# Design review: an antibody Fv against a BolA family protein

A glutamine near the end of the target's first helix stands out in this site, because both antibody chains meet it. The target is a BolA family transcriptional regulator from Gammaproteobacteria, and the binder is an Fv with a heavy chain (HC) and a light chain (LC). All structures and effects described here are computed rather than measured.

Target sequence: MTDNEIIELIQAELPDARVRPDGEGCNFRIAVTSDAFVGKSLLQQHQILNRILKPALESGELHAVTYDTRTPDS

Starting design: VH: QVQLVQSGAEVKKPGSSVKVSCKASGYTSSPFTLNWVRQAPGQGLEYLGIIFSTIGSANYNEKFKGRVTITADKSTSTAYMELSSLRSEDTAVYYCARFDGQKDTPIKGPAVWGQGTMVTVSS VL: DVVMTQSPLSLPVTLGQPASISCRSSQSLLYSNGNAYLYWFQQRPGQSPRRLIYQGSNLDSGVPDRFSGSGSGTDFTLKISRVEAEDVGVYYCMQRVFWLRTFGQGTKLEIK

Folding the sequences together gives this model.
């Protein structure tokens, strides 16, 4: 996948998200800052992103993904 | 340079279907993400849906559910919007538009638009 | 759906004078981070839409600084400090709070 496609997939659900994909092919580290993460555990934050990226994970377009999740005030 | 080139104008009868193409060229030709929007004569803009070409997934405005199908052909960098069961109120200019995602920036909306395709539905 | 209501629908303006266009949403466009998910587009005669302003007040690259956006919550305004001949066209607000983008009905700006 491209950076633009990862950003659009996440921003389709989280329009406030600041997204920084870093990687190539199907292997990415994705930094995401969003208000959706406020009051959530790290596991819950990552589960939100996994749900959003499910179409790409199931197709195999994403395979090895690491998240760096942050709140806007951090 | 990014360009979106759409297919030519069409005249259709009520009850038929239309398929509009949008070819992406330049450095954004593959993979691509495209939005579809229409504009009835003298009216505002109405969003139809989006296609993510790499994964083949599309999302639709529920208003058009069952009548609109958005697809992509990666080999030609072309997206298609097909609208079935046409009515006179579907007369509009149909646009494709490229999503302009930037790292570390909240969504900005579409930055590049096709030239538009006039679809006229008349008996 | 979020309904976007623009006023005026027709805006004749004398060349060199200011113009103001209002956009009201049926729901708040603020996110809890204080950002507004409201956008302004310009459509010149015979052309495709062009993005002017994103997130309520941010001017897009290459847009003249005589354009400005303001407002919050449900009430938003696009201002042109001094109208030029090239500003003729239809202006649309758009919201992006939910996945489904919805547009205002448009404001036609004309030089009188």
């Amino acid at each position: 996948m491209t950076d633009n496609e990862i950003i659009e997939l996440i921003q389709a659900e989280l329009p406030d998200a600041r997204v920084r994909p870093d990687g190539e092919g199907c292997n990415f580290r994705i930094a995401v800052t969003s208000d959706a993460f406020v009051g959530k555990s790290l596991l819950q934050q990552h589960q939100i992103l996994n749900r959003i990226l499910k179409p790409a994970l199931e197709s195999g377009e994403l395979h090895a993904v690491t998240y760096d999740t942050r709140t806007p005030d951090s | 340079q990014v360009q979106l080139v759409q297919s030519g104008a069409e005249v259709k009868k009520p009850g038929s279907s239309v398929k509009v193409s949008c070819k992406a060229s330049g450095y954004t030709s593959s993979p691509f993400t495209l939005n579809w929007v229409r504009q009835a004569p003298g009216q505002g803009l109405e969003y139809l849906g989006i296609i993510f070409s790499t994964i083949g997934s599309a999302n639709y405005n529920e208003k058009f559910k069952g009548r609109v199908t958005i697809t992509a052909d990666k080999s030609t960098s072309t997206a298609y919007m097909e609208l079935s069961s046409l009515r006179s109120e579907d007369t509009a200019v149909y646009y494709c538009a490229r999503f302009d995602g930037q790292k570390d920036t909240p969504i900005k909306g579409p930055a590049v638009w096709g030239q538009g395709t006039m679809v006229t539905v008349s008996s | 759906d979020v309904v976007m209501t623009q006023s005026p629908l027709s805006l004749p303006v004398t060349l060199g004078q200011p113009a103001s266009i209002s956009c009201r949403s049926s729901q708040s466009l603020l996110y809890s981070n204080g950002n507004a998910y409201l956008y302004w587009f310009q459509q010149r005669p015979g052309q495709s839409p062009r993005r002017l302003i994103y997130q309520g007040s941010n001017l897009d690259s290459g847009v003249p600084d005589r354009f400005s956006g303001s407002g919050s919550g449900t009430d938003f305004t696009l201002k042109i400090s001094r109208v030029e001949a090239e500003d003729v066209g239809v202006y649309y607000c758009m919201q992006r709070v939910f996945w489904l983008r919805t547009f205002g009905q448009g404001t036609k700006l004309e030089i009188k």

Numbering is sequential along each chain and follows no antibody scheme. Binder residues are marked HC or LC, and the rest belong to the target.

At the start, HC CDR-H3 runs past that glutamine, Gln11, and along the strand from Arg18 to Arg20. HC CDR-H1 and CDR-H2 cover the helix around Glu5 and Leu9, while the LC reaches Pro15, Asp16 and Asp35.

## The first helix, the strand and the loop between them

In trial 1, HC p.Pro31Ser leaves predicted affinity about as it is. The proline rests against Thr2 and Glu5, whereas the serine gives up Thr2 and hydrogen bonds to Glu5. The exchange appears to be an even one, and the starting design stays.

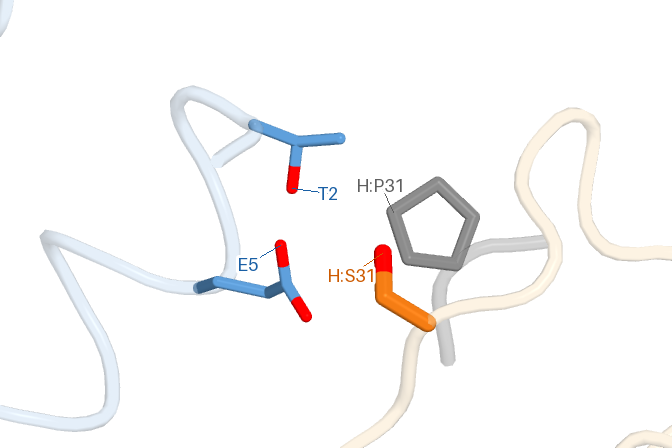
HC p.Pro31Ser beside Thr2 and Glu5, with the old side chain in gray, the new one in orange and target residues in blue. In every panel, a dashed line is a polar contact in that particular model; a bond that most other predictions lack is treated as absent in the text.

Trial 2, HC p.Asp104Glu, brings a large decrease in predicted binding. The aspartate lies against Arg20, and its backbone hydrogen bonds to Arg18 and to the backbone of Val19. With glutamate, the complex cannot be modelled reliably. Since the charge is unchanged, the likely difficulty is the extra methylene, which may disturb a close fit along the strand. Aspartate is retained.

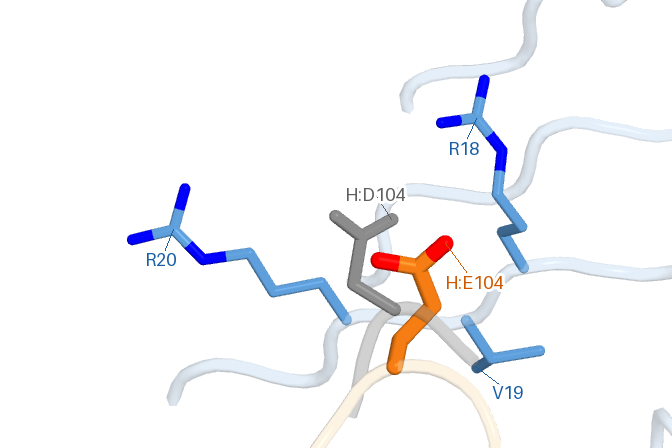
HC p.Asp104Glu with target residues Arg18, Val19 and Arg20.

For trial 3, the model estimates that LC p.Arg96Ile boosts binding greatly. The arginine's hydrogen bond to the Gln11 backbone gives way to a glancing contact between isoleucine and Pro15, and the backbone of HC Gly101 gains a hydrogen bond to Glu8. These modest changes hardly account for so large a gain. A compact nonpolar residue may let the neighbouring loops settle better than a long, charged one does. This variant becomes the best design so far.

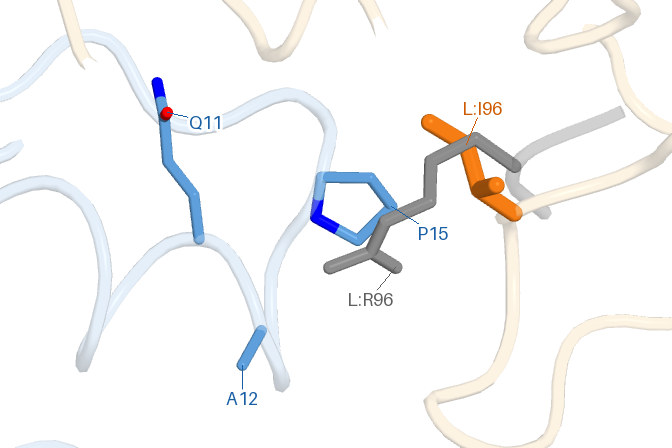
LC p.Arg96Ile near target residues Gln11, Ala12 and Pro15.

Trial 4 is HC p.Pro106Asp, and the computed verdict is strongly destabilizing for binding. Proline sits against Asp16 and Arg18, but the variant yields no trustworthy placement from which to read contacts. Losing the ring may loosen the loop, and a carboxylate near Asp16 could add repulsion. Proline stays.

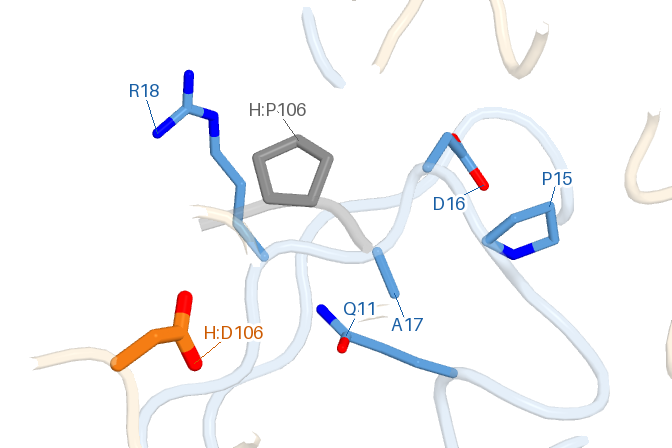
HC p.Pro106Asp laid onto the earlier design's pose, with target residues Gln11, Pro15, Asp16, Ala17 and Arg18.

In trial 5, HC p.Gly109Pro does essentially nothing to predicted binding relative to the best design so far. Neither residue keeps steady contact with the target. Elsewhere, HC Phe99 gains contact with Gln11 and Ala12, and the HC Gln102 backbone bonds to Gln11. Against that, HC Thr33 loses its packing against Glu8, HC Gly101 its backbone bond to Asn4, and HC Lys103 its salt bridge with Asp3. The shifts plausibly cancel, and glycine is kept.

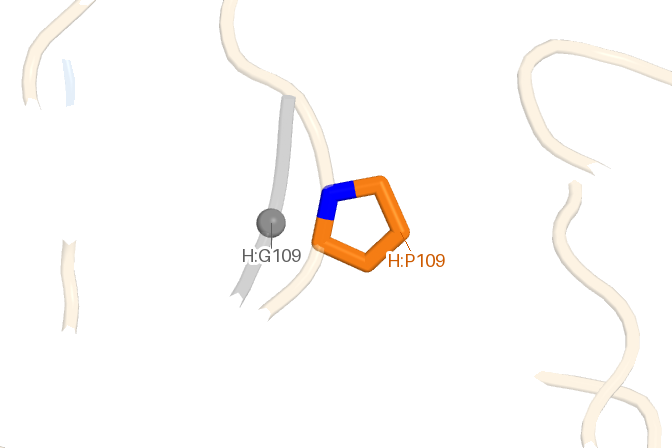
HC p.Gly109Pro, with no target residue close enough to be drawn.

## Along the first helix

As a result of HC p.Thr54Phe in trial 6, predicted affinity is gained. Threonine hydrogen bonds to Glu5 and touches Glu61, while phenylalanine spreads across Met1, Glu5 and Leu9. Methionine, leucine and the aliphatic stem of a glutamate offer a surface that probably suits a ring better than a hydroxyl. The HC Phe99 and HC Gln102 contacts seen in trial 5 also appear, while HC Gly101 lets go of Asn4 and HC Lys103 of Pro21. The replacement is carried forward.

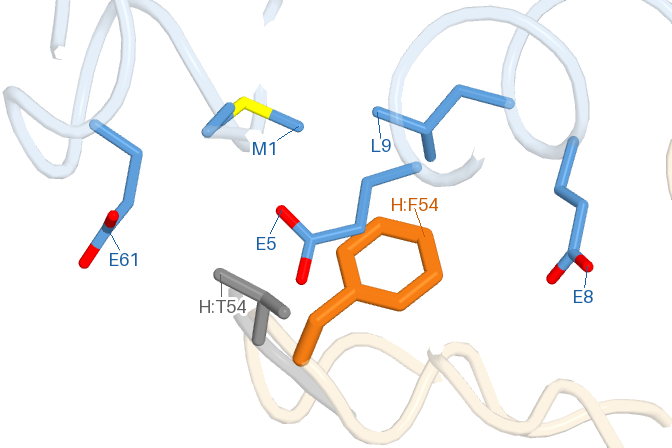
HC p.Thr54Phe among target residues Met1, Glu5, Glu8, Leu9 and Glu61.

In trial 7, HC p.Lys103Tyr weakens predicted affinity. Lysine pairs with Asp3 and lies along Ile7, whereas tyrosine rests on Asn4. HC Phe99 also loses Glu8, Gln11 and Ala12, although HC Ile55 picks up Met1. A flexible cation seems to suit this acidic end of the helix, but the salt bridge also disappears in trial 5 at no net cost, so it may be only part of the reason. Lysine remains.

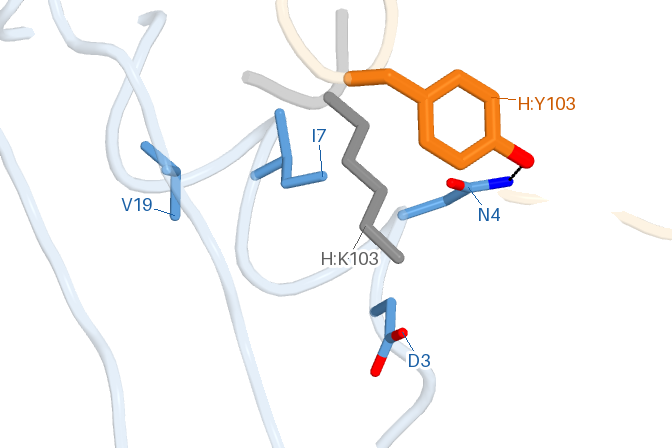
HC p.Lys103Tyr with target residues Asp3, Asn4, Ile7 and Val19.

Trial 8, LC p.Trp99Gly, brings an increase in predicted binding. Tryptophan only grazes Ala12, glycine only grazes Ala12 and Glu13, and LC Tyr31 loses its contact with Asp16. The contacts do not explain the gain. Perhaps a bulky ring with little to rest on hinders the loop, or glycine permits a more comfortable backbone. The glycine joins LC Ile96 and HC Phe54 in the best design so far.

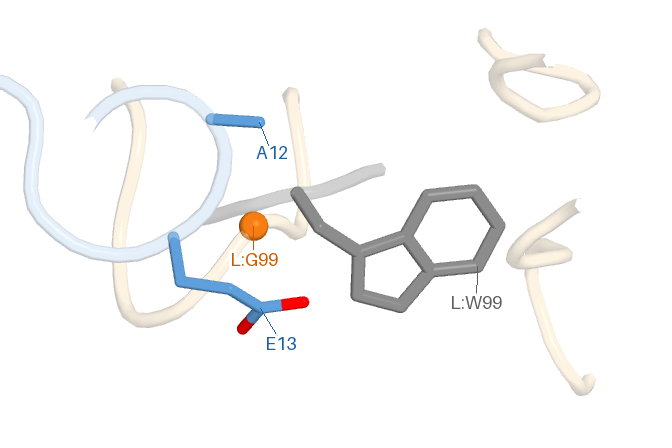
LC p.Trp99Gly beside target residues Ala12 and Glu13.

Trial 9 repeats HC p.Pro31Ser on this newer background, and the model estimates no real change in binding. Proline now only brushes Glu5. Serine again hydrogen bonds to it, and LC Tyr31 regains Asp16. A bond at the rim may be worth little more than the bonds to water that it displaces, so the tie is plausible. Proline stays.

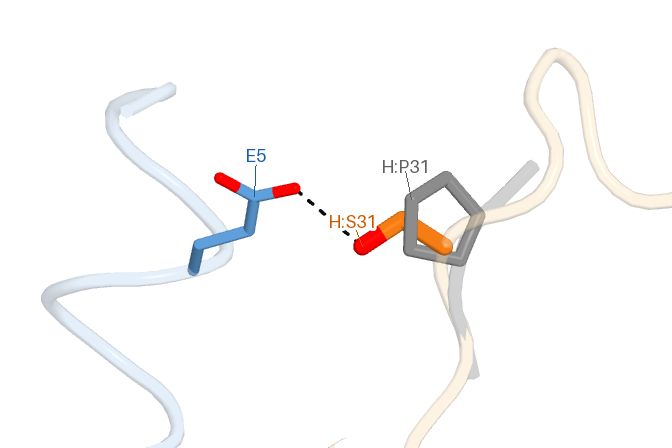
HC p.Pro31Ser beside target residue Glu5.

Trial 10 is HC p.Asp100Glu, and the computed verdict is neutral. Aspartate holds a negative charge close to Glu8. Glutamate makes marginal contact with the same residue, and LC Phe98 comes away from Leu14. Lengthening the side chain leaves two acids as neighbours, which may be why nothing is gained. The replacement is dropped.

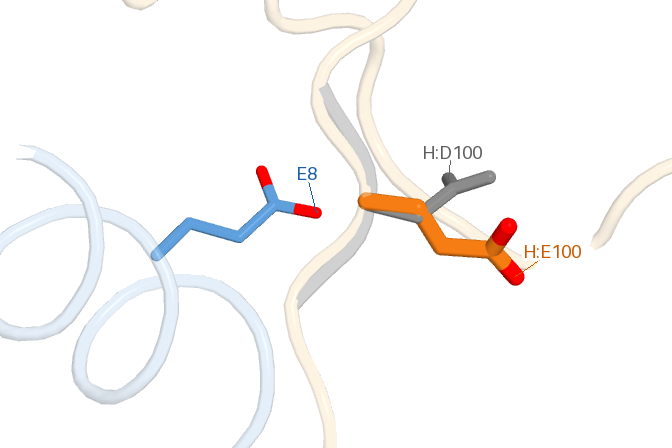
HC p.Asp100Glu beside target residue Glu8.

## The CDR-H3 footprint

In trial 11, HC p.Pro106Tyr sharply reduces predicted binding relative to the best design so far. The binder shifts on the target, and tyrosine lands on Ile7, away from the proline's partners Asp16 and Arg18. HC Phe99 loses Glu8, Gln11 and Ala12, while HC Ile55 gains Met1 and LC Tyr31 gains Asp16. With both a small acid and a large aromatic faring badly, the proline's compact, rigid shape is probably what matters, and it is kept.

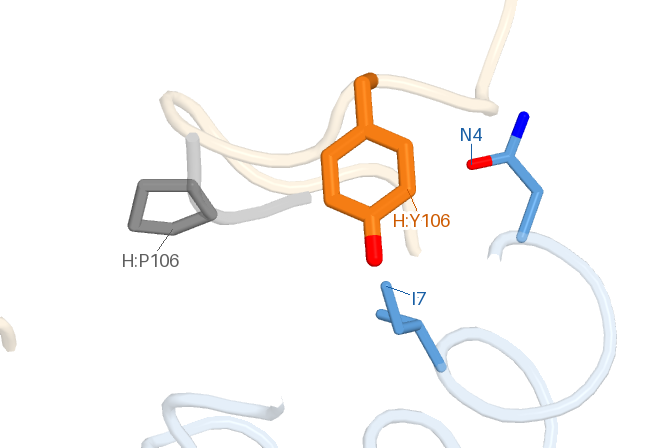
HC p.Pro106Tyr with the old binder laid onto the new pose, showing target residues Asn4 and Ile7.

With HC p.Phe99Glu in trial 12, predicted affinity is neither gained nor lost. The ring covers Glu8, Gln11 and Ala12, while glutamate scarcely reaches Glu8. Phenylalanine stays, but its packing seems to contribute little. That argues against blaming the results of trials 7 and 11 on the loss of those same contacts.

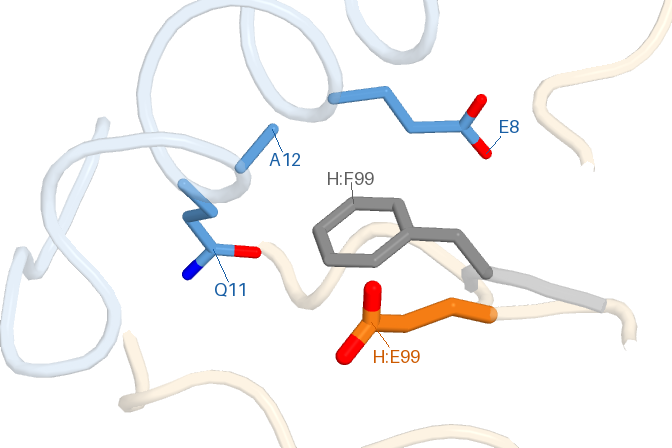
HC p.Phe99Glu with target residues Glu8, Gln11 and Ala12.

## The surfaces around Leu9, Pro55 and Pro15

In trial 13, HC p.Ile55Asn weakens predicted affinity. Isoleucine fits against the target's Leu9, Pro55 and Glu61. Asparagine loses Leu9 and only skims Pro55, Ala56, Ser59 and Glu61. New contacts from HC Phe54 to Glu61 and from LC Tyr31 to Asp16 do not make up the difference. An amide is probably a poor match for this largely nonpolar patch, and isoleucine is retained.

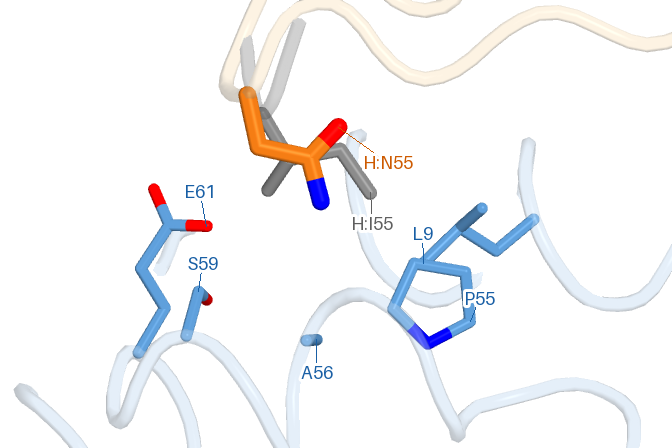
HC p.Ile55Asn among target residues Leu9, Pro55, Ala56, Ser59 and Glu61.

Trial 14, HC p.Phe54Asn, brings a decrease in predicted binding. Asparagine hydrogen bonds to Glu5, as threonine does, but abandons Met1 and Leu9. The HC Lys103 salt bridge with Asp3 and the LC Phe98 contact with Leu14 also go. Both polar residues tried here trail phenylalanine, which suggests that covering the nonpolar surface is worth more than bonding to Glu5. The ring stays.

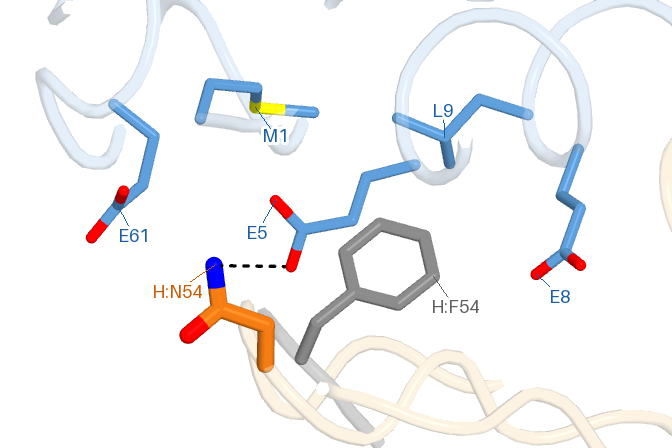
HC p.Phe54Asn among target residues Met1, Glu5, Glu8, Leu9 and Glu61.

For trial 15, the model estimates that HC p.Ile107His leaves binding much the same. Both residues lie against Gln11 and Pro15 and make the same main-chain hydrogen bond with Pro15, which may explain the tolerance. LC Ala36 gains Asp16, while LC Ser32 loses its backbone bond to Asp35 and LC Phe98 leaves Leu14. Histidine is not carried forward.

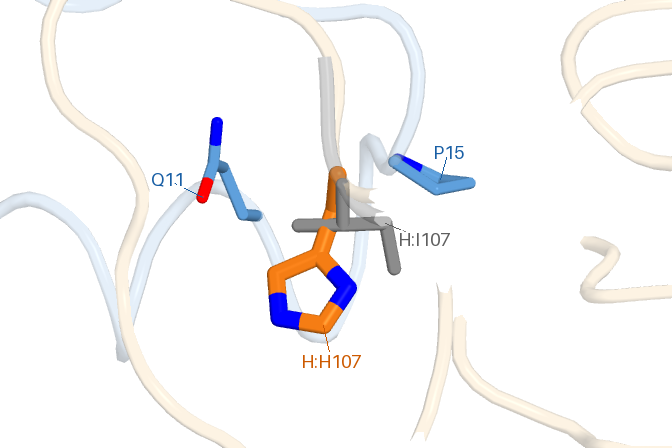
HC p.Ile107His beside target residues Gln11 and Pro15.

Trial 16 is HC p.Asn59Tyr, and the computed verdict is destabilizing for binding. Asparagine has a faint contact with Glu13, and tyrosine has similarly faint ones with the target's Ile52 and Pro55. These contacts offer no clear reason for the loss. Asparagine is kept.

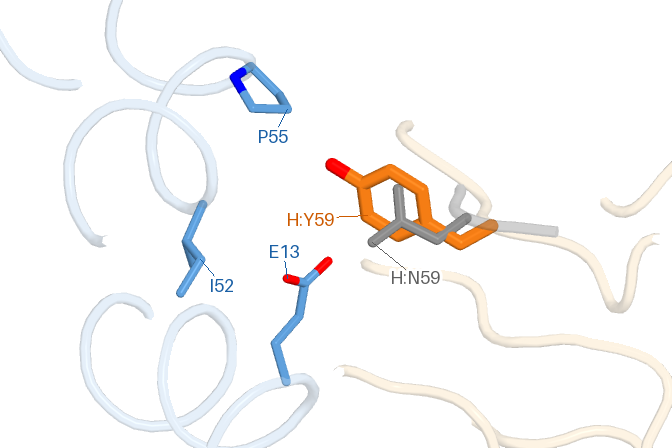
HC p.Asn59Tyr with target residues Glu13, Ile52 and Pro55.

## The whole interface

The best design overall is the trial 8 variant, carrying HC p.Thr54Phe and LC p.Arg96Ile/p.Trp99Gly. Its predicted binding is far better than that of the start, and its interface is modelled with confidence.

Final design: VH: QVQLVQSGAEVKKPGSSVKVSCKASGYTSSPFTLNWVRQAPGQGLEYLGIIFSFIGSANYNEKFKGRVTITADKSTSTAYMELSSLRSEDTAVYYCARFDGQKDTPIKGPAVWGQGTMVTVSS VL: DVVMTQSPLSLPVTLGQPASISCRSSQSLLYSNGNAYLYWFQQRPGQSPRRLIYQGSNLDSGVPDRFSGSGSGTDFTLKISRVEAEDVGVYYCMQIVFGLRTFGQGTKLEIK

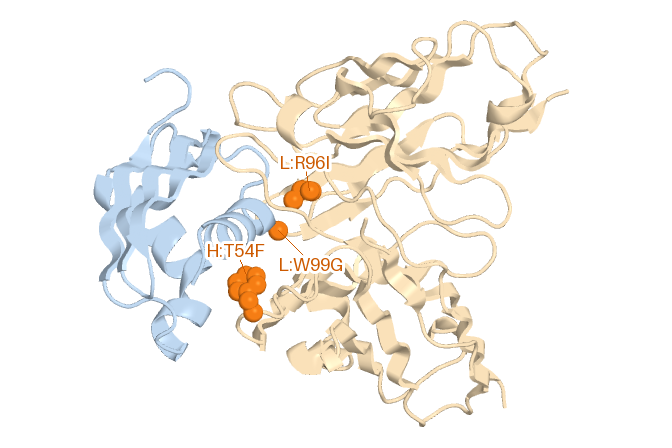
The whole final complex, with the target in pale blue, the binder in pale orange and the side chains that differ from the start as orange spheres.

The predictions favor a CDR-H3 that keeps its shape along the target's loop and strand. That means a short acid at HC 104, bonded through its backbone to Arg18 and Val19 and, in the final model, paired with Arg20. It also means proline at HC 106 against Asp16 and Arg18, and lysine at HC 103 reaching Asp3 and Ile7. In CDR-H2 they favor nonpolar cover around Leu9, with an aromatic ring at HC 54 and a branched aliphatic residue at HC 55. In CDR-L3 they favor less bulk, with isoleucine at LC 96 beside Pro15 and glycine at LC 99.

HC 31, 99, 100, 107 and 109 tolerate the replacements tried, without predicted benefit. The changes to avoid, on these predictions, are lengthening HC Asp104, replacing HC Pro106, putting small polar residues at HC 54 or 55, and placing tyrosine at HC 59 or 103.